Client: How does a small protein grip a site that mixes exposed hydrophobic strands with arginines and aspartates? The target is a DUF5753 domain-containing protein from Micromonosporaceae, and the binder is an 82-residue minibinder.

Target: MDRHADAARLRLDPHPSRTTVLDGAWWPHSTDAATELPALVKALSDLRGEITHVLLNPAEWDLPHPPRAAAGRSVARLGWYTSQPAGLVTVMSDFGRDRFDLLVVPPGASQGSADAALTAAADGGDERRAPELLAGIERAG

Starting binder: GIDDDDTDLGVYPLYVRLAGKPVTVQLWVARRPSGELAFELFFFDDRTKKAYDPTLADLDEVERLIKARVPYDPSEIFAEAR

Computed backbone of the complex, before any changes:
Amino acid sequence: MDRHADAARLRLDPHPSRTTVLDGAWWPHSTDAATELPALVKALSDLRGEITHVLLNPAEWDLPHPPRAAAGRSVARLGWYTSQPAGLVTVMSDFGRDRFDLLVVPPGASQGSADAALTAAADGGDERRAPELLAGIERAG
Amino acid sequence: GIDDDDTDLGVYPLYVRLAGKPVTVQLWVARRPSGELAFELFFFDDRTKKAYDPTLADLDEVERLIKARVPYDPSEIFAEAR
Repeated sequence: MDRHADAARLRLDPHPSRTTVLDGAWWPHSTDAATELPALVKALSDLRGEITHVLLNPAEWDLPHPPRAAAGRSVARLGWYTSQPAGLVTVMSDFGRDRFDLLVVPPGASQGSADAALTAAADGGDERRAPELLAGIERAG
Repeated sequence: GIDDDDTDLGVYPLYVRLAGKPVTVQLWVARRPSGELAFELFFFDDRTKKAYDPTLADLDEVERLIKARVPYDPSEIFAEAR
């Protein structure tokens, strides 16, 4: 499979919300960070400006955990934080000007479960946090 | 700041209330090739997801909390933030 040709499966809340919860969701094709994170950085950079930092839960990604993800002219610093909430990736643009909190849908989720999770996470009125949504995906299976 | 050649040592989020607002603070820590530490420090208003501009009192409180929890001395980055 040509992982470089695949577009990131990403859904963002199209309208700002007053909640402090999720801004969208991302459904990577695999748990290979070196392949998947540059795709995320590219997709978000096209939509939201230069992505400079990404905070990740290392338990959710295969080794090795790269320190950087490069896409085009952008190079994002990857922070591997062992206590990051399950299913959460935190993305920062322009050296901390903006922050986006995204649910990470497991690559092996069914199309139906992934679609439901992408929709729920992009709905600015949904107050659930990433671990709760992830648990729902895993139960549906 | 942290340069591309620096070796990452960790990232330390703190979740606090500053001036009645929920704020996420992130301290990013790296080591330069010289062996010196390098830092980046970010504050986010958790409701708006935008950068939060800390007061001097906020910086005093957050520096105290970081020093109690993080195994690196952040004094230089806090001096710069003031």

Consultant: It has to cover nonpolar surface while finding partners for any charges it shields from water. The structures and binding effects here are all computed estimates, which only experiments could confirm.

Client: What about changing the binder's aspartate 3 to glutamate, aspartate 8 to alanine and tryptophan 28 to tyrosine?

Consultant: That design ranks far below the start, with no reliable binding arrangement. Originally, binder Trp28 rests against target His53, Arg77, Leu78 and Gly79, Asp8 forms a salt bridge with target Arg68, and Asp3 makes little contact. Shrinking the ring and removing the bridge may both hurt, but their effects can't be separated.

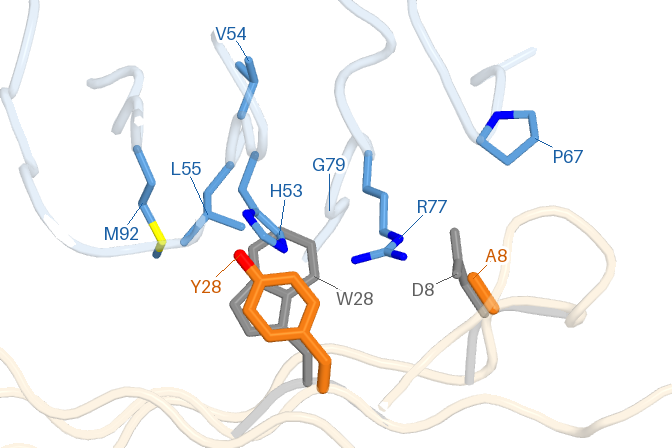
Tryptophan 28 to tyrosine and aspartate 8 to alanine near target His53 and Arg77, with old side chains gray, new ones orange and target residues blue. The close-ups each come from a single predicted structure, whose polar contacts are dashed; some don't hold up in repeat predictions, and the text doesn't count them.

Client: And aspartate 8 to asparagine alone?

Consultant: It ranks higher and becomes the current lead. Binder Asn8 gives up the bridge to target Arg68, but lies against target Arg77 and hydrogen-bonds to it and to the Leu78 backbone. An amide can donate hydrogen bonds as well as accept them, which may suit this spot.

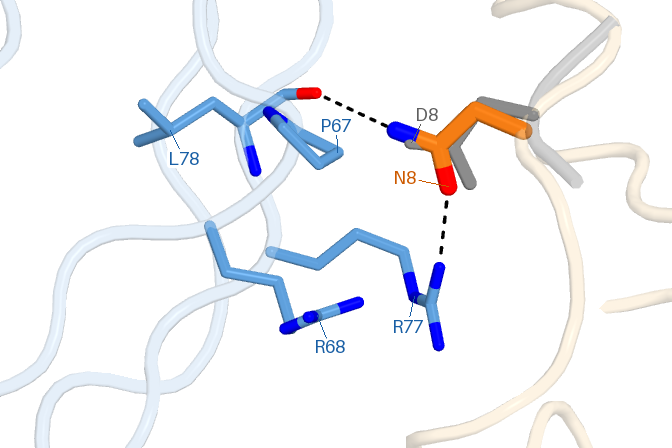
Aspartate 8 to asparagine, with target Arg68, Arg77 and Leu78.

Client: Suppose we add aspartate 6 to tryptophan, glutamate 40 to histidine and phenylalanine 42 to asparagine?

Consultant: The calculation strongly disfavors that. The binder shifts, losing Glu40's hydrogen bond to target His53 and Phe42's packing against target His53, Phe95 and Gly96. None of the new residues holds a lasting contact. Position 6 is peripheral to begin with, so the other changes seem likelier causes.

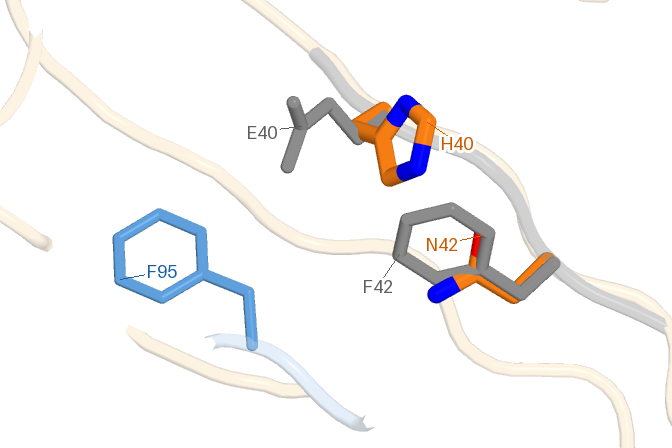
Phenylalanine 42 to asparagine and glutamate 40 to histidine near target Phe95, with the old binder overlaid on the new pose.

Client: How does lysine 49 to valine fare?

Consultant: It ranks far lower, and no dependable complex emerges. Binder Lys49 forms salt bridges with target Asp23 and Asp101 and hydrogen-bonds to the target backbone at Thr20 and Val21. Valine has neither the reach nor the charge for that.

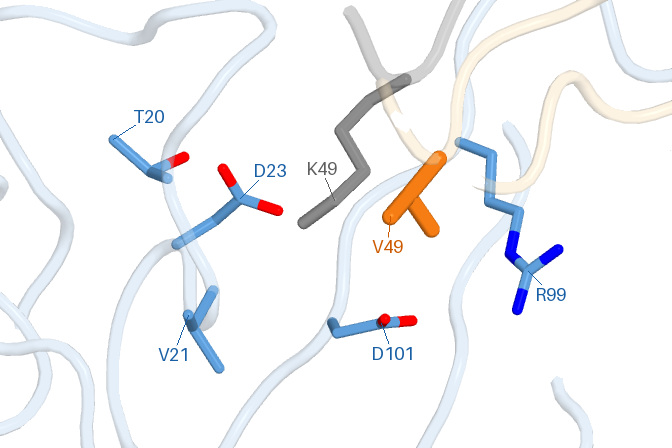
Lysine 49 to valine, with target Asp23 and Asp101.

Client: What about asparagine 8 to leucine?

Consultant: This is heavily disfavored. Leucine touches target Gly79 but cannot make the amide's hydrogen bonds to Arg77 and Leu78, suggesting that polar bonding matters more here than hydrophobic contact.

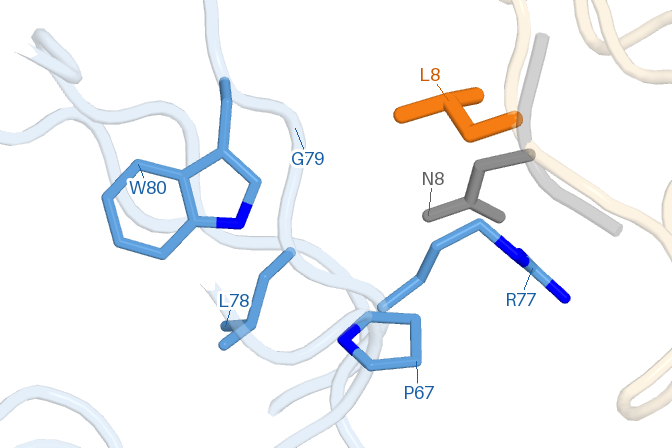
Asparagine 8 to leucine, with target Arg77, Leu78 and Gly79.

Client: And valine 11 to tyrosine, tryptophan 28 to histidine and lysine 50 to arginine?

Consultant: Together they rank far below the current lead. The binder moves, and its His28 meets only target Leu55 in place of tryptophan's broad footprint. Tyr11 gains a backbone hydrogen bond to target Ser83, while Arg50 keeps the bridge to target Asp98 but sits near the target's like-charged Arg97. Lost packing and repulsion could both contribute.

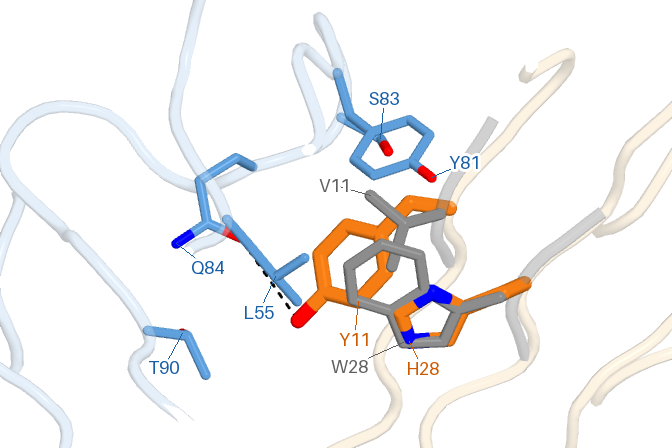
Valine 11 to tyrosine and tryptophan 28 to histidine near target Leu55, Tyr81 and Ser83, with the old binder overlaid on the new pose.

Client: What does aspartate 46 to leucine do?

Consultant: The design ranks much lower. The salt bridge to target Arg99 disappears and leucine finds no stable partner. Binder Thr24 gains a hydrogen bond to that arginine, apparently too little to compensate.

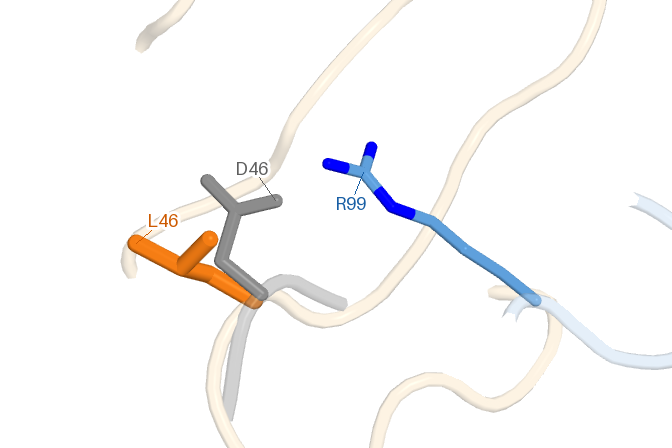
Aspartate 46 to leucine, with target Arg99.

Client: How about asparagine 8 to threonine, lysine 49 to asparagine and lysine 50 to tyrosine?

Consultant: The calculation disfavors them by a wide margin. Binder Thr8 and Tyr50 only graze the target, and Asn49 holds target Arg99 but misses the aspartates. The bridges to target Asp23, Asp98 and Asp101 go along with position 8's hydrogen bonds, so no single loss can be blamed.

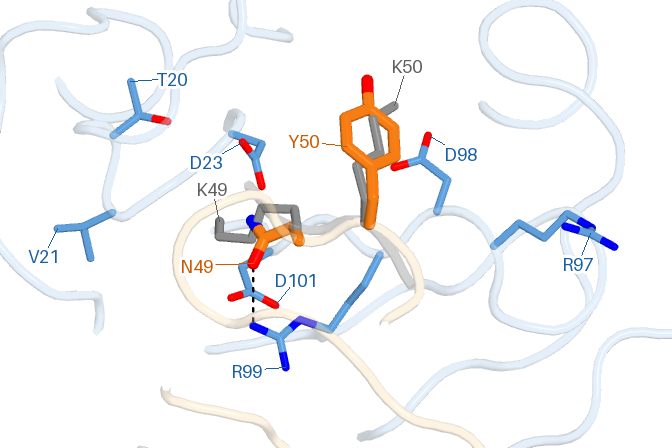
Lysine 49 to asparagine and lysine 50 to tyrosine, with target Asp23, Asp98 and Asp101.

Client: And arginine 47 to histidine?

Consultant: That is favored and joins Asn8 in the current lead. Binder Arg47 only brushes target Thr19 and Thr20, whereas histidine settles against Thr19. The compact ring may fit this edge better.

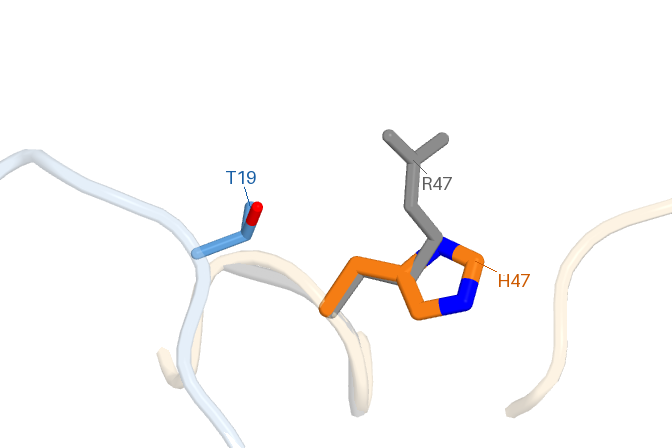
Arginine 47 to histidine, with target Thr19.

Client: What of proline 13 to serine, phenylalanine 42 to tyrosine and lysine 49 to arginine?

Consultant: The combination ranks far lower. Binder Ser13 loses most of proline's contact with target Tyr81. Yet Tyr42 keeps its packing and adds a hydrogen bond to target His53, and binder Arg49 retains the salt bridges, so the contacts don't fully explain the drop.

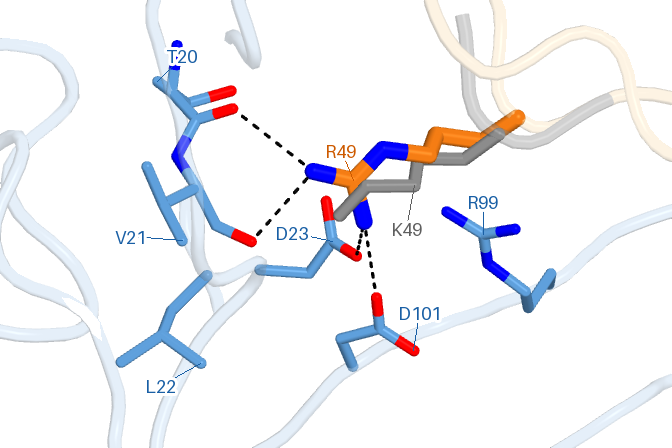
Lysine 49 to arginine, with target Asp23, Arg99 and Asp101.

Client: Suppose we take proline 13 to alanine, tyrosine 15 to proline and arginine 69 to glutamate?

Consultant: This design ranks higher, and all three changes carry forward. Binder Ala13 still lies against target Tyr81 and adds a backbone hydrogen bond to it, plausibly because alanine has the backbone NH that proline lacks. Binder Val11 also gains contact with that tyrosine. Pro15 and Glu69 have no lasting target contact, though they could contribute indirectly.

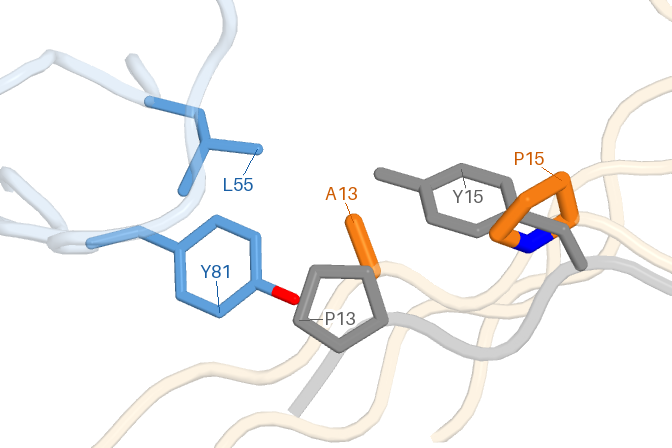
Proline 13 to alanine and tyrosine 15 to proline, with target Leu55 and Tyr81.

Client: What happens with glutamate 40 to arginine?

Consultant: It is strongly disfavored, and the binder can't be placed with confidence. Its Glu40 hydrogen-bonds to target His53. A longer, positive side chain probably disrupts that and may be repelled by target Arg77.

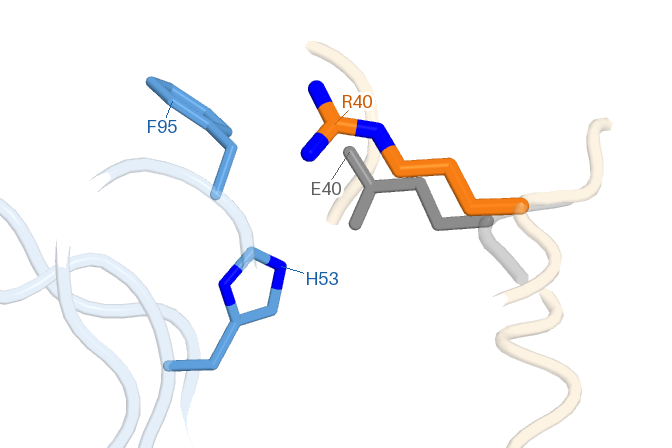
Glutamate 40 to arginine near target His53 and Phe95, with the variant overlaid on the earlier pose.

Client: And valine 11 to proline, tryptophan 28 to phenylalanine and aspartate 53 to arginine?

Consultant: They rank far lower, again without a trustworthy complex. Proline could distort the binder strand covering target Leu55, Gly79 and Tyr81, and phenylalanine offers less surface than tryptophan. Binder Asp53 has no regular contact to lose, but the cause remains unresolved.

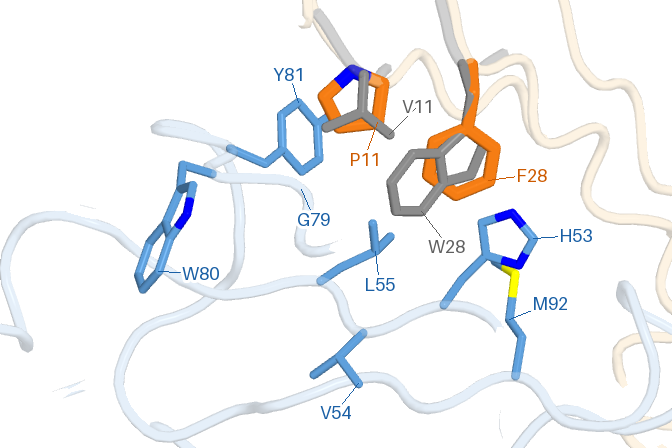
Tryptophan 28 to phenylalanine and valine 11 to proline, with target His53, Leu55 and Tyr81.

Client: How does lysine 49 to tyrosine compare?

Consultant: It falls far down the ranking. The ring only skims the target, and the bridges to target Asp23 and Asp101 vanish. As with valine, the missing positive charge is a likely reason.

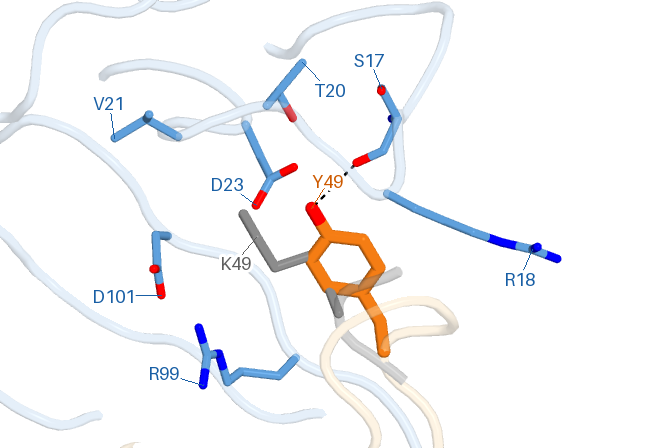
Lysine 49 to tyrosine, with target Asp23, Arg99 and Asp101.

Client: What about isoleucine 2 to glutamate?

Consultant: The calculation sharply disfavors it. Binder Ile2 leans on target Arg77, but glutamate makes no persistent contact despite its complementary charge. Binder Asp6 pairs with that arginine instead while Asn8 loses hold of it, a rearrangement that may be costly.

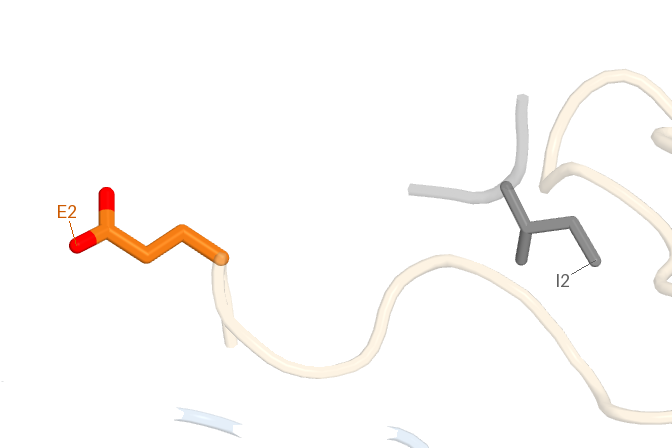
Isoleucine 2 to glutamate, with the old binder overlaid on the new pose and no target residue near enough to draw.

Client: And phenylalanine 44 to valine?

Consultant: It ranks about level, so the current lead keeps Phe44. Valine still touches target Arg99 but loses Met92 and Gly96. Binder Phe42 picks up target Met92, which may offset the loss.

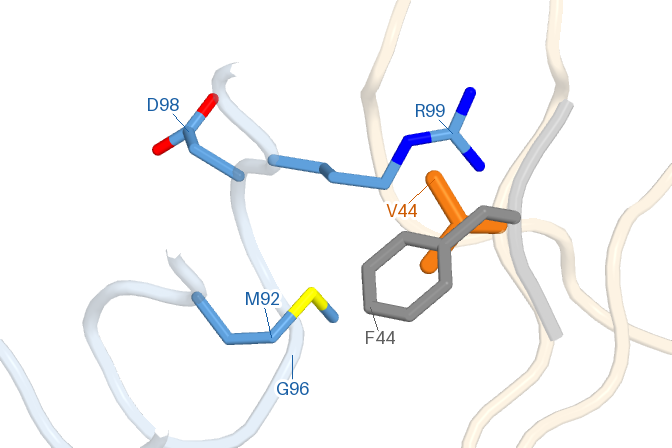
Phenylalanine 44 to valine, with target Met92, Gly96 and Arg99.

Client: What about aspartate 3 to tyrosine, aspartate 4 to asparagine and aspartate 46 to alanine?

Consultant: That design ranks much lower. Binder positions 3 and 4 keep their backbone hydrogen bonds, but Ala46 loses the bridge to target Arg99, and binder Lys49 and Ala51 lose backbone bonds to target Arg99 and Arg97. Given the earlier leucine result there, position 46 is the likeliest cause.

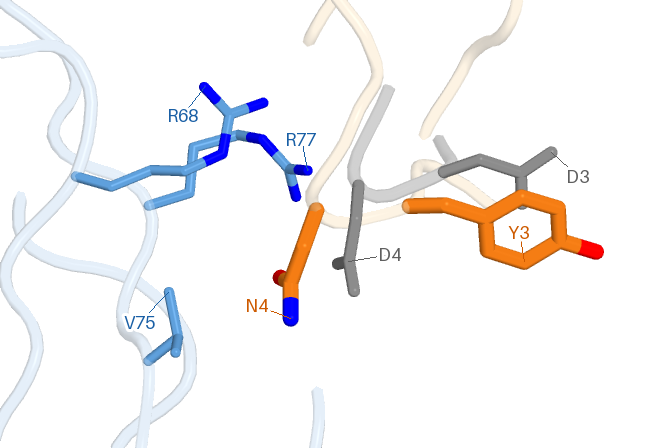
Aspartate 4 to asparagine and aspartate 3 to tyrosine, with target Arg68, Val75 and Arg77.

Client: Which design is best overall?

Consultant: The one combining asparagine 8, alanine 13, proline 15, histidine 47 and glutamate 69. It ranks far above the start, with a confidently predicted interface.

Its sequence: GIDDDDTNLGVYALPVRLAGKPVTVQLWVARRPSGELAFELFFFDDHTKKAYDPTLADLDEVERLIKAEVPYDPSEIFAEAR

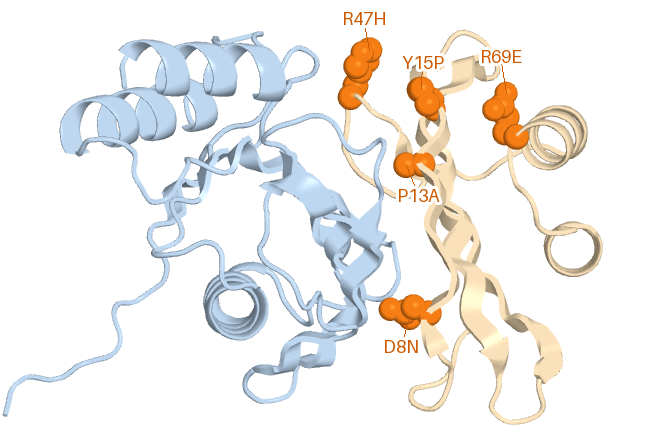
The final complex, with the target pale blue, the binder pale orange and side chains that differ from the start as orange spheres.

Client: So what does this target want from a binder?

Consultant: At the charged patch, the predictions favor binder Lys49 reaching target Asp23 and Asp101, and binder Asp46 pairing with target Arg99. Around target Arg77 they favor hydrophobic Ile2 and the amide of Asn8, and beside target His53, acidic Glu40. His47 is preferred to arginine against target Thr19. Single changes support each of these.

Combined changes suggest, less firmly, keeping the binder's large aromatics Trp28 and Phe42 around target His53, and its small nonpolar Val11 and Ala13 along target Tyr81. Binder position 44 tolerates a smaller hydrophobic residue. The predictions argue against uncharged replacements at 46 or 49, leucine at 8, glutamate at 2 and arginine at 40.